The target was a luciferase family protein from Actinomycetota, possibly a single domain of it: MVTPLPRRRVVNVARETVTLDRLSGGRLILGLGTGRDVWREYSAFGDNGDPRRLARVLDEATAVLTALWAGETVTHRGEVIVDGIRLNPGPVQRPRIPMWFGTNRTSGAPIERAARYDGIFPLGMDPDGIARIAETVAAARGGLADFDIAVAAGPGADLDRLRALGATWAVREFWPGDRPDKILRVIERCAP

The starting binder was a nanobody, numbered sequentially along its chain like the target: QVQLQESGGGLVQAGGSLRLSCTTSGLIGLIDIVSWFRQAPGEEREFVGAINWSTGSTDYADSVKGRFTISRDNAKNTFYLQMNSLKTEDTAVYYCAARLSVIIRPGFNNVYWGQGTQVTVSS

Computed backbone of the complex, before any changes:
Amino acid sequence: MVTPLPRRRVVNVARETVTLDRLSGGRLILGLGTGRDVWREYSAFGDNGDPRRLARVLDEATAVLTALWAGETVTHRGEVIVDGIRLNPGPVQRPRIPMWFGTNRTSGAPIERAARYDGIFPLGMDPDGIARIAETVAAARGGLADFDIAVAAGPGADLDRLRALGATWAVREFWPGDRPDKILRVIERCAP
Amino acid sequence: QVQLQESGGGLVQAGGSLRLSCTTSGLIGLIDIVSWFRQAPGEEREFVGAINWSTGSTDYADSVKGRFTISRDNAKNTFYLQMNSLKTEDTAVYYCAARLSVIIRPGFNNVYWGQGTQVTVSS
């Protein structure tokens, strides 16, 4: 679900996301995180950088990505280095490709980060955690208008219940062992 | 668009070995999982194994554990399926598939398949 920007070159992500956004007719949503937020699914992998550095890289990469999508010529020096890069054309979506941030937290900086953008994807959360995230995001944003809460849902999940907790999308991943011909990531709207 | 091309299939005796290749192109920075599947005539497509692009972690179907190994060559954008101790039951068309890490609203598919390569294991 989540693209771990700290582990990928931001210019390549920008270029490829524009291509895919245009190919899909504006259906792309970019899931973002530090890599630590998706660590538990990949716990055998040992990729565990300094969390403060990973957070700085994520914030810098997100700002650079947003500027590149907007058609700006970007020069940036810090954890992310970009020298005079401009993308043309940009994505088809306005104001930008939606970004959802993954987190296993219900408060603090990860919530404030997600609240500045388009959505949040709670990782490993029970119903109380989802409801808490809806509350803390709403407090940080002044409500939930134009904001998505995307919740991982197993087969047969009750979409009405998820919606009641504040979810706007249910996300299903089919892993090869469950359905051999399926390695899909599918989202379903929880809208009324 | 992601393009996938399998190669390395062929005829091999039971007990032998074969290595399949899957070369990927297009949207490479967005690929998060590469998988191998196989399909014998008249059967459903069967999972063989998968590798996570970013971490290198692997997973295998029980029927091939200990005999098959997935690896990657980052410089060549190529994934391999090393098949050892082959059995006649391993005869199938082998496919590679790639999943993109992004979320896509309904109406567009984020999984791409190769054309397949035939593996035939004779007794």
């Amino acid at each position: 679900m989540v693209t771990p920007l700290p582990r990928r070159r931001v210019v390549n992500v920008a270029r490829e996301t524009v291509t895919l956004d245009r190919l899909s007719g504006g259906r792309l949503i970019l899931g973002l995180g530090t890599g630590r937020d998706v660590w538990r699914e990949y716990s055998a992998f040992g990729d565990n950088g300094d969390p403060r550095r990973l957070a700085r890289v994520l914030d810098e990469a997100t700002a650079v990505l947003t500027a590149l999508w907007a058609g700006e010529t970007v020069t940036h020096r810090g954890e992310v280095i970009v020298d005079g890069i401009r993308l043309n054309p940009g994505p088809v979506q306005r104001p930008r490709i939606p970004m959802w941030f993954g987190t296993n937290r219900t408060s603090g900086a990860p919530i404030e980060r997600a609240a500045r953008y388009d959505g949040i994807f709670p990782l490993g959360m029970d119903p109380d955690g989802i409801a808490r995230i809806a509350e803390t995001v709403a407090a940080a944003r002044g409500g939930l208008a134009d904001f998505d809460i995307a919740v991982a849902a197993g087969p047969g999940a009750d979409l009405d219940r998820l919606r009641a907790l504040g979810a706007t999308w249910a996300v299903r991943e089919f892993w090869p062992g469950d359905r051999p011909d399926k390695i899909l990531r599918v989202i379903e709207r929880c809208a009324p | 668009q992601v393009q996938l091309q399998e190669s390395g299939g062929g005829l091999v005796q039971a007990g032998g070995s074969l290595r399949l290749s899957c070369t990927t192109s297009g949207l490479i920075g967005l690929i998060d999982i590469v998988s191998w599947f196989r399909q014998a005539p008249g059967e459903e497509r069967e999972f063989v194994g998968a590798i996570n692009w970013s971490t290198g972690s692997t997973d295998y179907a029980d029927s091939v554990k200990g005999r098959f190994t997935i690896s990657r060559d980052n410089a060549k954008n190529t994934f391999y399926l090393q098949m050892n101790s082959l059995k006649t039951e391993d005869t199938a068309v082998y496919y590679c598939a790639a999943r993109l890490s992004v979320i896509i609203r309904p109406g567009f598919n984020n999984v791409y398949w190769g054309q397949g390569t035939q593996v035939t294991v004779s007794s």

The site combined helices, loops and strands. The binder's CDR1 lay against the target helix carrying E16 and L20, while CDR3 followed the target loop from G26 to I29 and reached the strand residues E173, R185 and I187. Binder framework residues rested on target P176, P180 and I183.

Nothing was measured in a lab: the structures were predicted, and each effect was judged from those predictions. Every round applied swaps to the parent sequence, meaning the best binder so far.

## Round 1

Variant L27→F/S35→D had lower predicted affinity than the parent sequence. In CDR1, L27 had rested on target E16 and T19, and the larger phenylalanine also reached L20 and L23. Binder S35 had only grazed target P176 and I183, and aspartate grazed just I183. A charge beside this greasy patch may have been costly, though either swap could have been responsible.

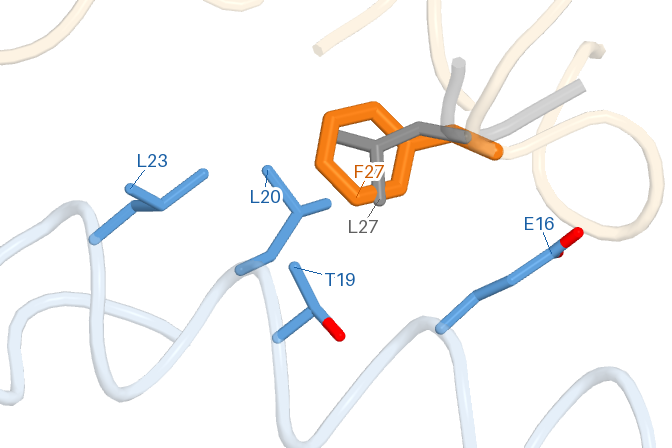
L27→F beside target E16, T19, L20 and L23, with the old side chain gray, the new one orange and target residues blue. Here and below, any dashes link polar atoms that lie close in one sampled model; the text counts only contacts that most of the models share.

## Round 2

Due to N52→L/I103→M/R105→Y, the modelled interaction was severely undermined, and no reliable pose remained. N52 in CDR2 had made no lasting contact. In CDR3, however, I103 and R105 had paired their backbones with target I29 and R27. I103 had also nestled against target W100, R185 and I187, while R105 hydrogen-bonded to G26 and Q93. Disturbing both anchors plausibly loosened the loop.

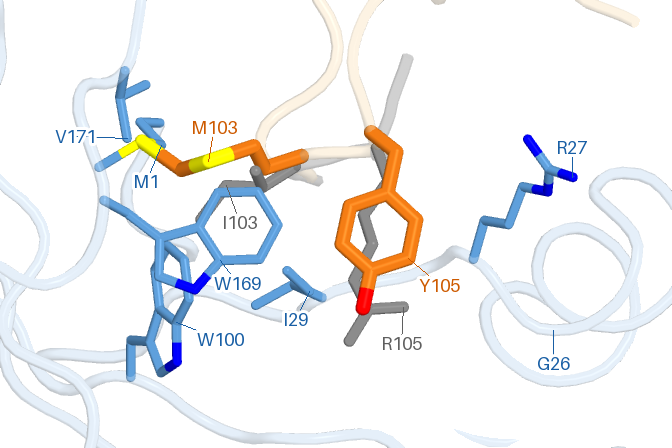
I103→M/R105→Y with target G26, R27, I29 and W100.

## Round 3

According to the prediction, I103→W/R105→N bound worse than the parent sequence. Both backbone pairings survived, and tryptophan additionally reached target G31 and Y42. The short asparagine touched target W169 but lacked arginine's bonds to G26 and Q93. The pose shifted, pulling binder L100 and I104 off target L20, which suggested that the new shapes fitted less comfortably.

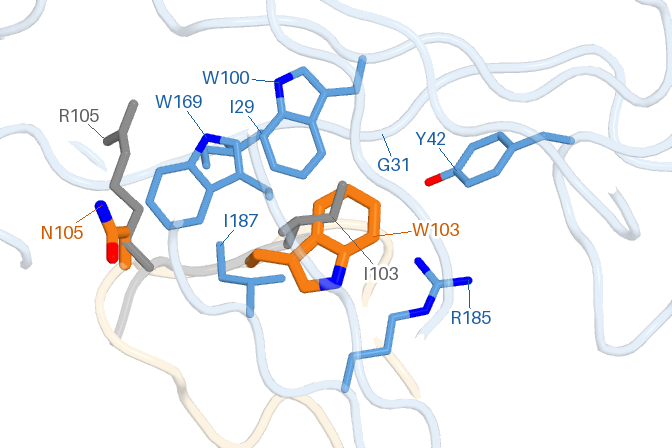
I103→W/R105→N with target I29, G31, Y42, W100 and W169.

## Round 4

Introducing L27→Y/S57→E brought a decline in predicted binding. Tyrosine kept leucine's contacts with target E16 and T19 and added L20. In CDR2, glutamate replaced a glancing touch on target A44 with a salt bridge to R36. These gains did not explain the result, though an aromatic at binder position 27 had now appeared in two losing variants.

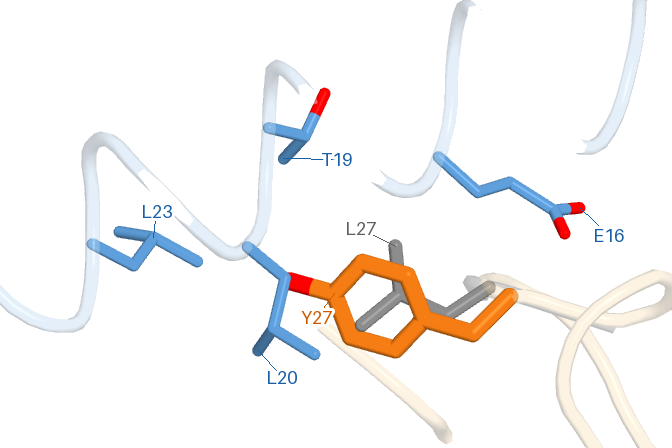
L27→Y against target E16, T19, L20 and L23.

## Round 5

V102→W/I103→Q/G107→Q, all within CDR3, strongly disfavored modelled binding, leaving the binder without a dependable placement. V102 had leaned on target L28, I103 had sat among I29, W100 and I187, and G107 had skimmed R27. Added bulk, a polar group in a hydrophobic niche or the loss of glycine's flexibility could each have contributed.

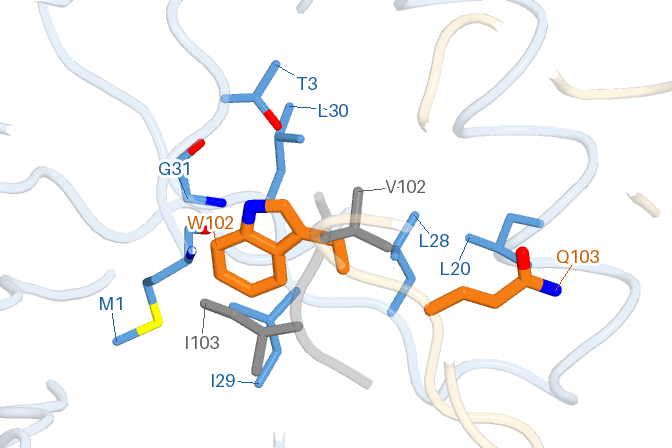
V102→W/I103→Q overlaid on the parent sequence's pose, near target L20, L28, I29 and L30.

## Round 6

For L100→M/F108→N, computed affinity fell below that of the parent sequence. In CDR3, L100 had packed against target L20, which methionine only brushed. F108 had covered target L20, L23 and S24, whereas asparagine left that helix for L184. A small amide is a poor cover for leucines, so losing the ring was a likely cause.

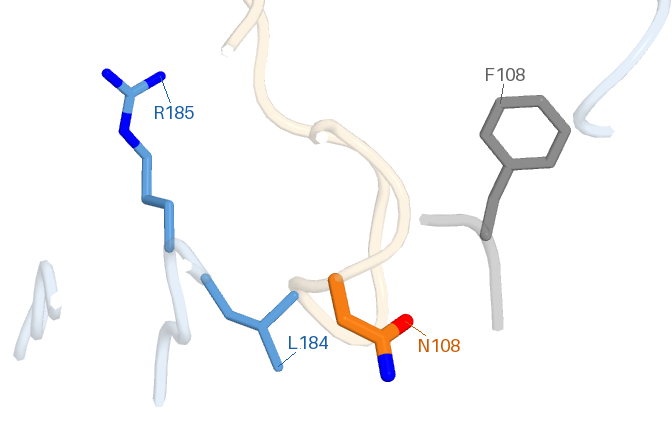
F108→N near target L184 and R185, with the old binder overlaid on the new pose.

## Round 7

With N109→R/V111→F, the predicted interaction was essentially undisturbed. Near the end of CDR3, N109 had scarcely reached target L184, and arginine found no stable partner. Phenylalanine lay on target I183 and L184 just as valine had, so this patch seemed to accept a larger hydrophobe without rewarding it. The parent sequence was retained.

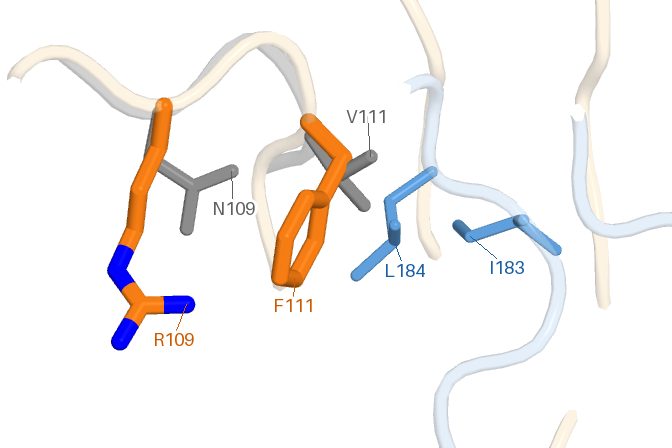
N109→R/V111→F beside target I183 and L184.

## Round 8

The prediction had T55→E/L100→P binding better than the parent sequence. In CDR2, T55 had rested on target F45, while glutamate hovered near R36, D37 and V38. Its charge could have suited R36, but no salt bridge appeared in this model. Proline kept the contact with target L20 and may have stiffened CDR3. Elsewhere, binder L27 left the helix, binder L30 gained target V13, and I104 moved from target L20 to L28. Both swaps were carried forward.

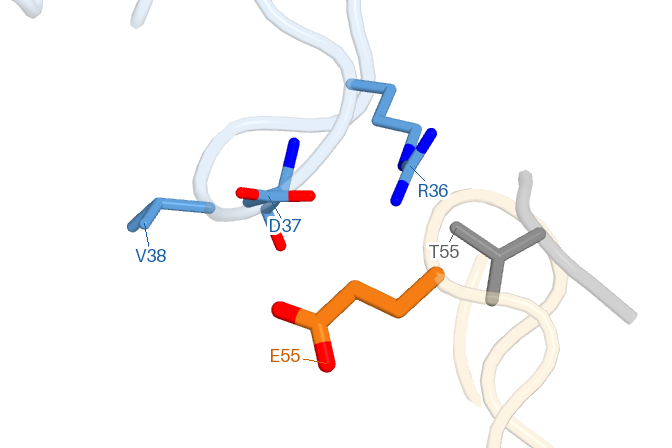
T55→E near target R36, D37 and V38, with the old binder overlaid on the new pose.

## Round 9

Introducing G29→D/P100→L produced no real shift in predicted binding. In CDR1, aspartate kept glycine's backbone hydrogen bond to target E16 and formed a salt bridge with R9, but also set its negative charge beside E16. Attraction and repulsion may have cancelled. Leucine packed on target L20 as proline had, and neither swap was kept.

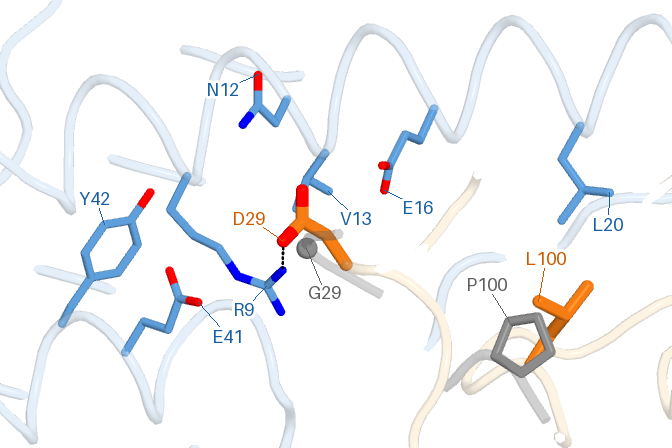
G29→D/P100→L with target R9, N12, E16 and L20.

## Round 10

N52→L/R105→E strongly disfavored predicted binding, and the model could not place the binder with confidence. N52 had only skimmed target W175. R105 had stretched across target R27, I29 and W169, hydrogen-bonding to G26 and Q93, and the shorter glutamate could hardly reproduce that reach or donate those bonds. Still, N52→L had also been present in round 2, so it could not be cleared.

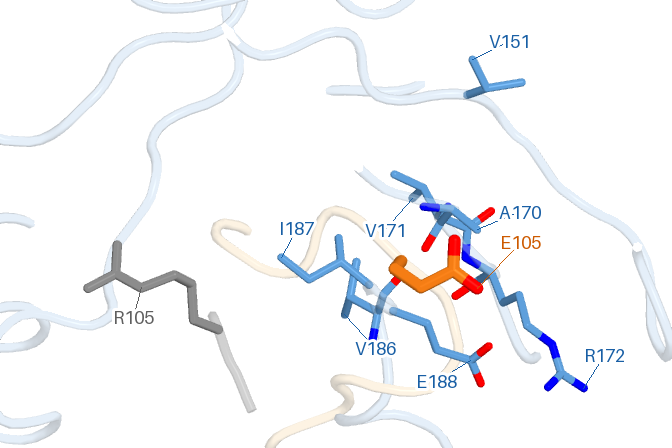
R105→E overlaid on the parent sequence's pose, near target V171, R172, I187 and E188.

## Round 11

Variant G29→D/S54→W/S101→W had higher predicted affinity than the parent sequence. In CDR3, S101 had merely brushed target W39 and Y42. Tryptophan instead packed against target V13 and L30, with its backbone bonded to R185, and binder V102 joined it on target L30. D29 again bridged to target R9 and now hydrogen-bonded to N12. In CDR2, S54's faint touches on target R36 and D37 gave way to no consistent contact.

Burying a large ring against hydrophobic residues was an attractive explanation, but the swaps were not separated. All three were kept.

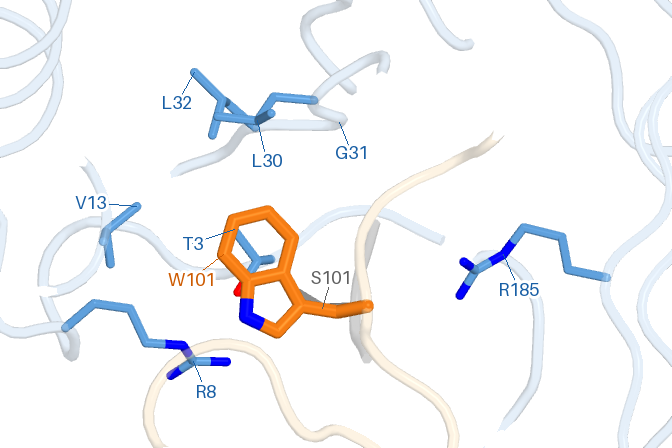
S101→W among target V13, L30, G31 and R185.

## Round 12

Due to L30→W/R99→E, the computed interaction was badly undermined, with no trustworthy pose. Binder L30 in CDR1 had fitted against target E16 and T17, where tryptophan may have been too large. R99 in CDR3 had formed a salt bridge with target E173 and lain on I183 and L184. Reversing its charge would be expected to repel E173, even while relieving the repulsion from target R185.

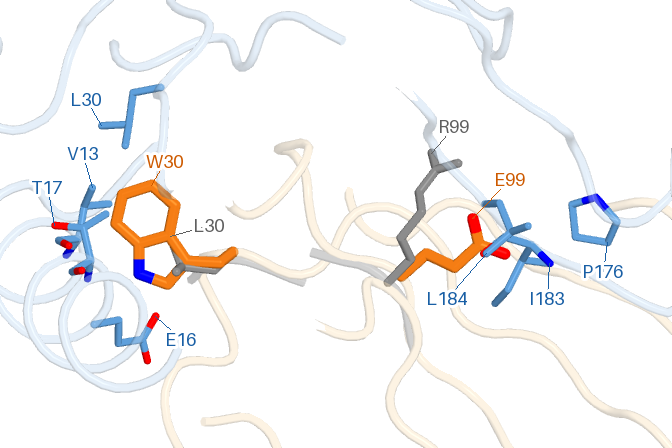
L30→W/R99→E overlaid on the parent sequence's pose, with target E16, T17, I183 and L184.

## Round 13

According to the prediction, L30→K/V111→I bound far worse than the parent sequence, again without a settled pose. Isoleucine was a mild change on target I183 and L184, where phenylalanine had been tolerated. Suspicion therefore fell on lysine. Although target E16 was acidic, binder position 30 apparently needed leucine's compact, nonpolar fit against E16 and T17.

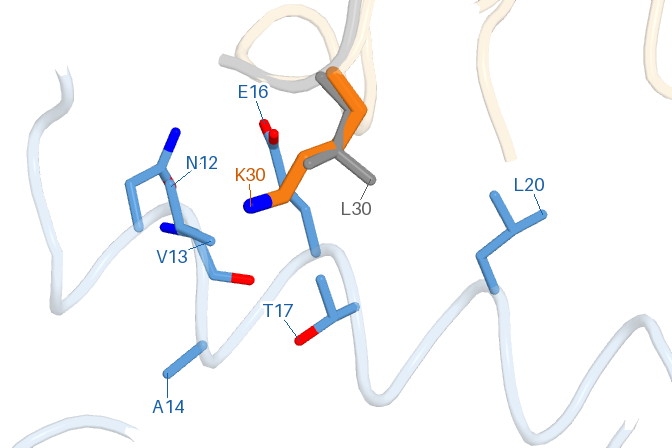
L30→K overlaid on the parent sequence's pose, near target V13, E16, T17 and L20.

## Round 14

Introducing N52→V/P100→L gave an improvement in predicted binding. Neither asparagine nor valine at binder position 52 held a contact, and both proline and leucine at 100 only grazed target L20 and R185. Binder L27 regained target E16, but the contacts otherwise left the gain unexplained. Both swaps entered the parent sequence, restoring the original leucine.

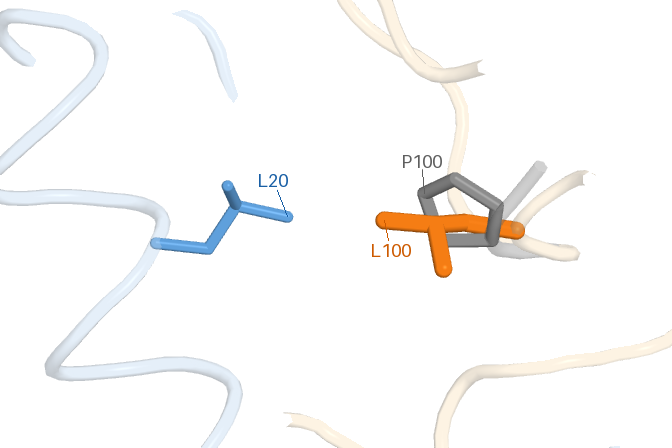
P100→L beside target L20.

## Round 15

D29→W/L100→I, in CDR1 and CDR3, disfavored modelled binding. Tryptophan spread onto target L5 and R9 and kept the backbone bond to E16, but gave up aspartate's hydrogen bond to N12. Isoleucine stayed as marginal as leucine near target L20 and R185, while binder I104 lost target L28. Broader coverage of this largely polar patch apparently did not offset the losses.

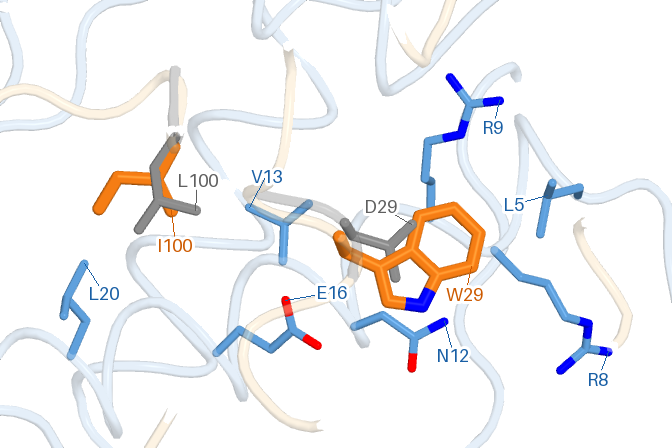
D29→W/L100→I with target L5, R9, N12, E16 and L20.

## Round 16

For L27→I/P106→T, predicted affinity was far below that of the parent sequence. Isoleucine extended leucine's contact with target E16 to T19 and L20. In CDR3, P106 had made a backbone hydrogen bond to target R27, which threonine hardly reached, and binder V102 lost target L30. Proline's ring may have held the loop in shape, although changes at position 27 had also accompanied earlier declines.

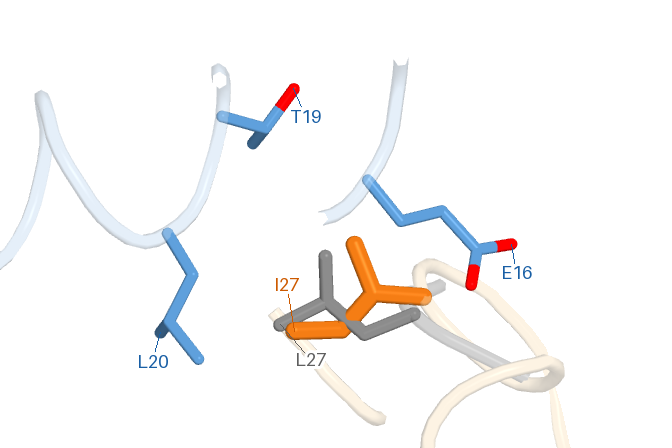
L27→I against target E16, T19 and L20.

## The resulting design

The best design came from round 14. It carried G29→D/N52→V/S54→W/T55→E/S101→W and was predicted to bind far better than the start, with a confidently modelled interface. In that model, binder W54 packed on target R40 and E55 formed a salt bridge with R36, while D29 held N12 without the earlier bridge to R9.

Its sequence was: QVQLQESGGGLVQAGGSLRLSCTTSGLIDLIDIVSWFRQAPGEEREFVGAIVWWEGSTDYADSVKGRFTISRDNAKNTFYLQMNSLKTEDTAVYYCAARLWVIIRPGFNNVYWGQGTQVTVSS

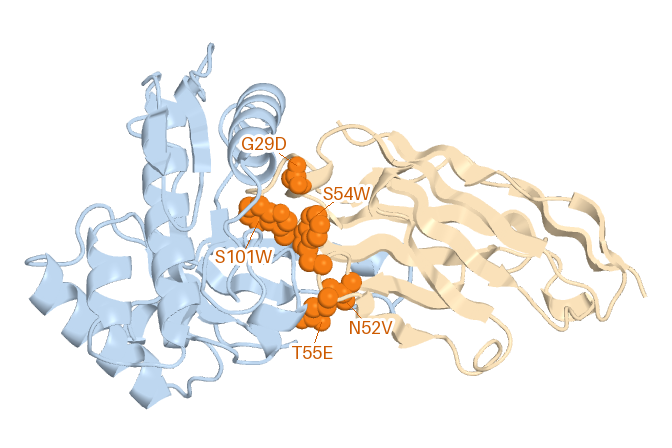
The final complex, with the target pale blue, the binder pale orange and side chains that differ from the start as orange spheres.

## What this target wants

The predictions favored a CDR3 whose backbone paired with target R27 and I29, with isoleucine at binder position 103, a long hydrogen-bond donor in R105 and proline at 106. Around it they favored hydrophobic cover: W101 on target V13 and L30, V102 and I104 on L28, and F108 on L20 and L23. Binder position 111 accepted valine or phenylalanine.

In CDR1, the models preferred leucines at 27 and 30 and aspartate over tryptophan at 29, with the backbone bonded to target E16. Favored charge pairs were binder R99 with target E173, D32 with R185 and E55 with R36.

The predictions argued against reversing the charges at binder 99 or 105, putting polar residues at 103 or 108, placing bulk or charge at 30, and replacing L27 to gain more contact. Since swaps always came in groups, these preferences remained inferences about individual positions.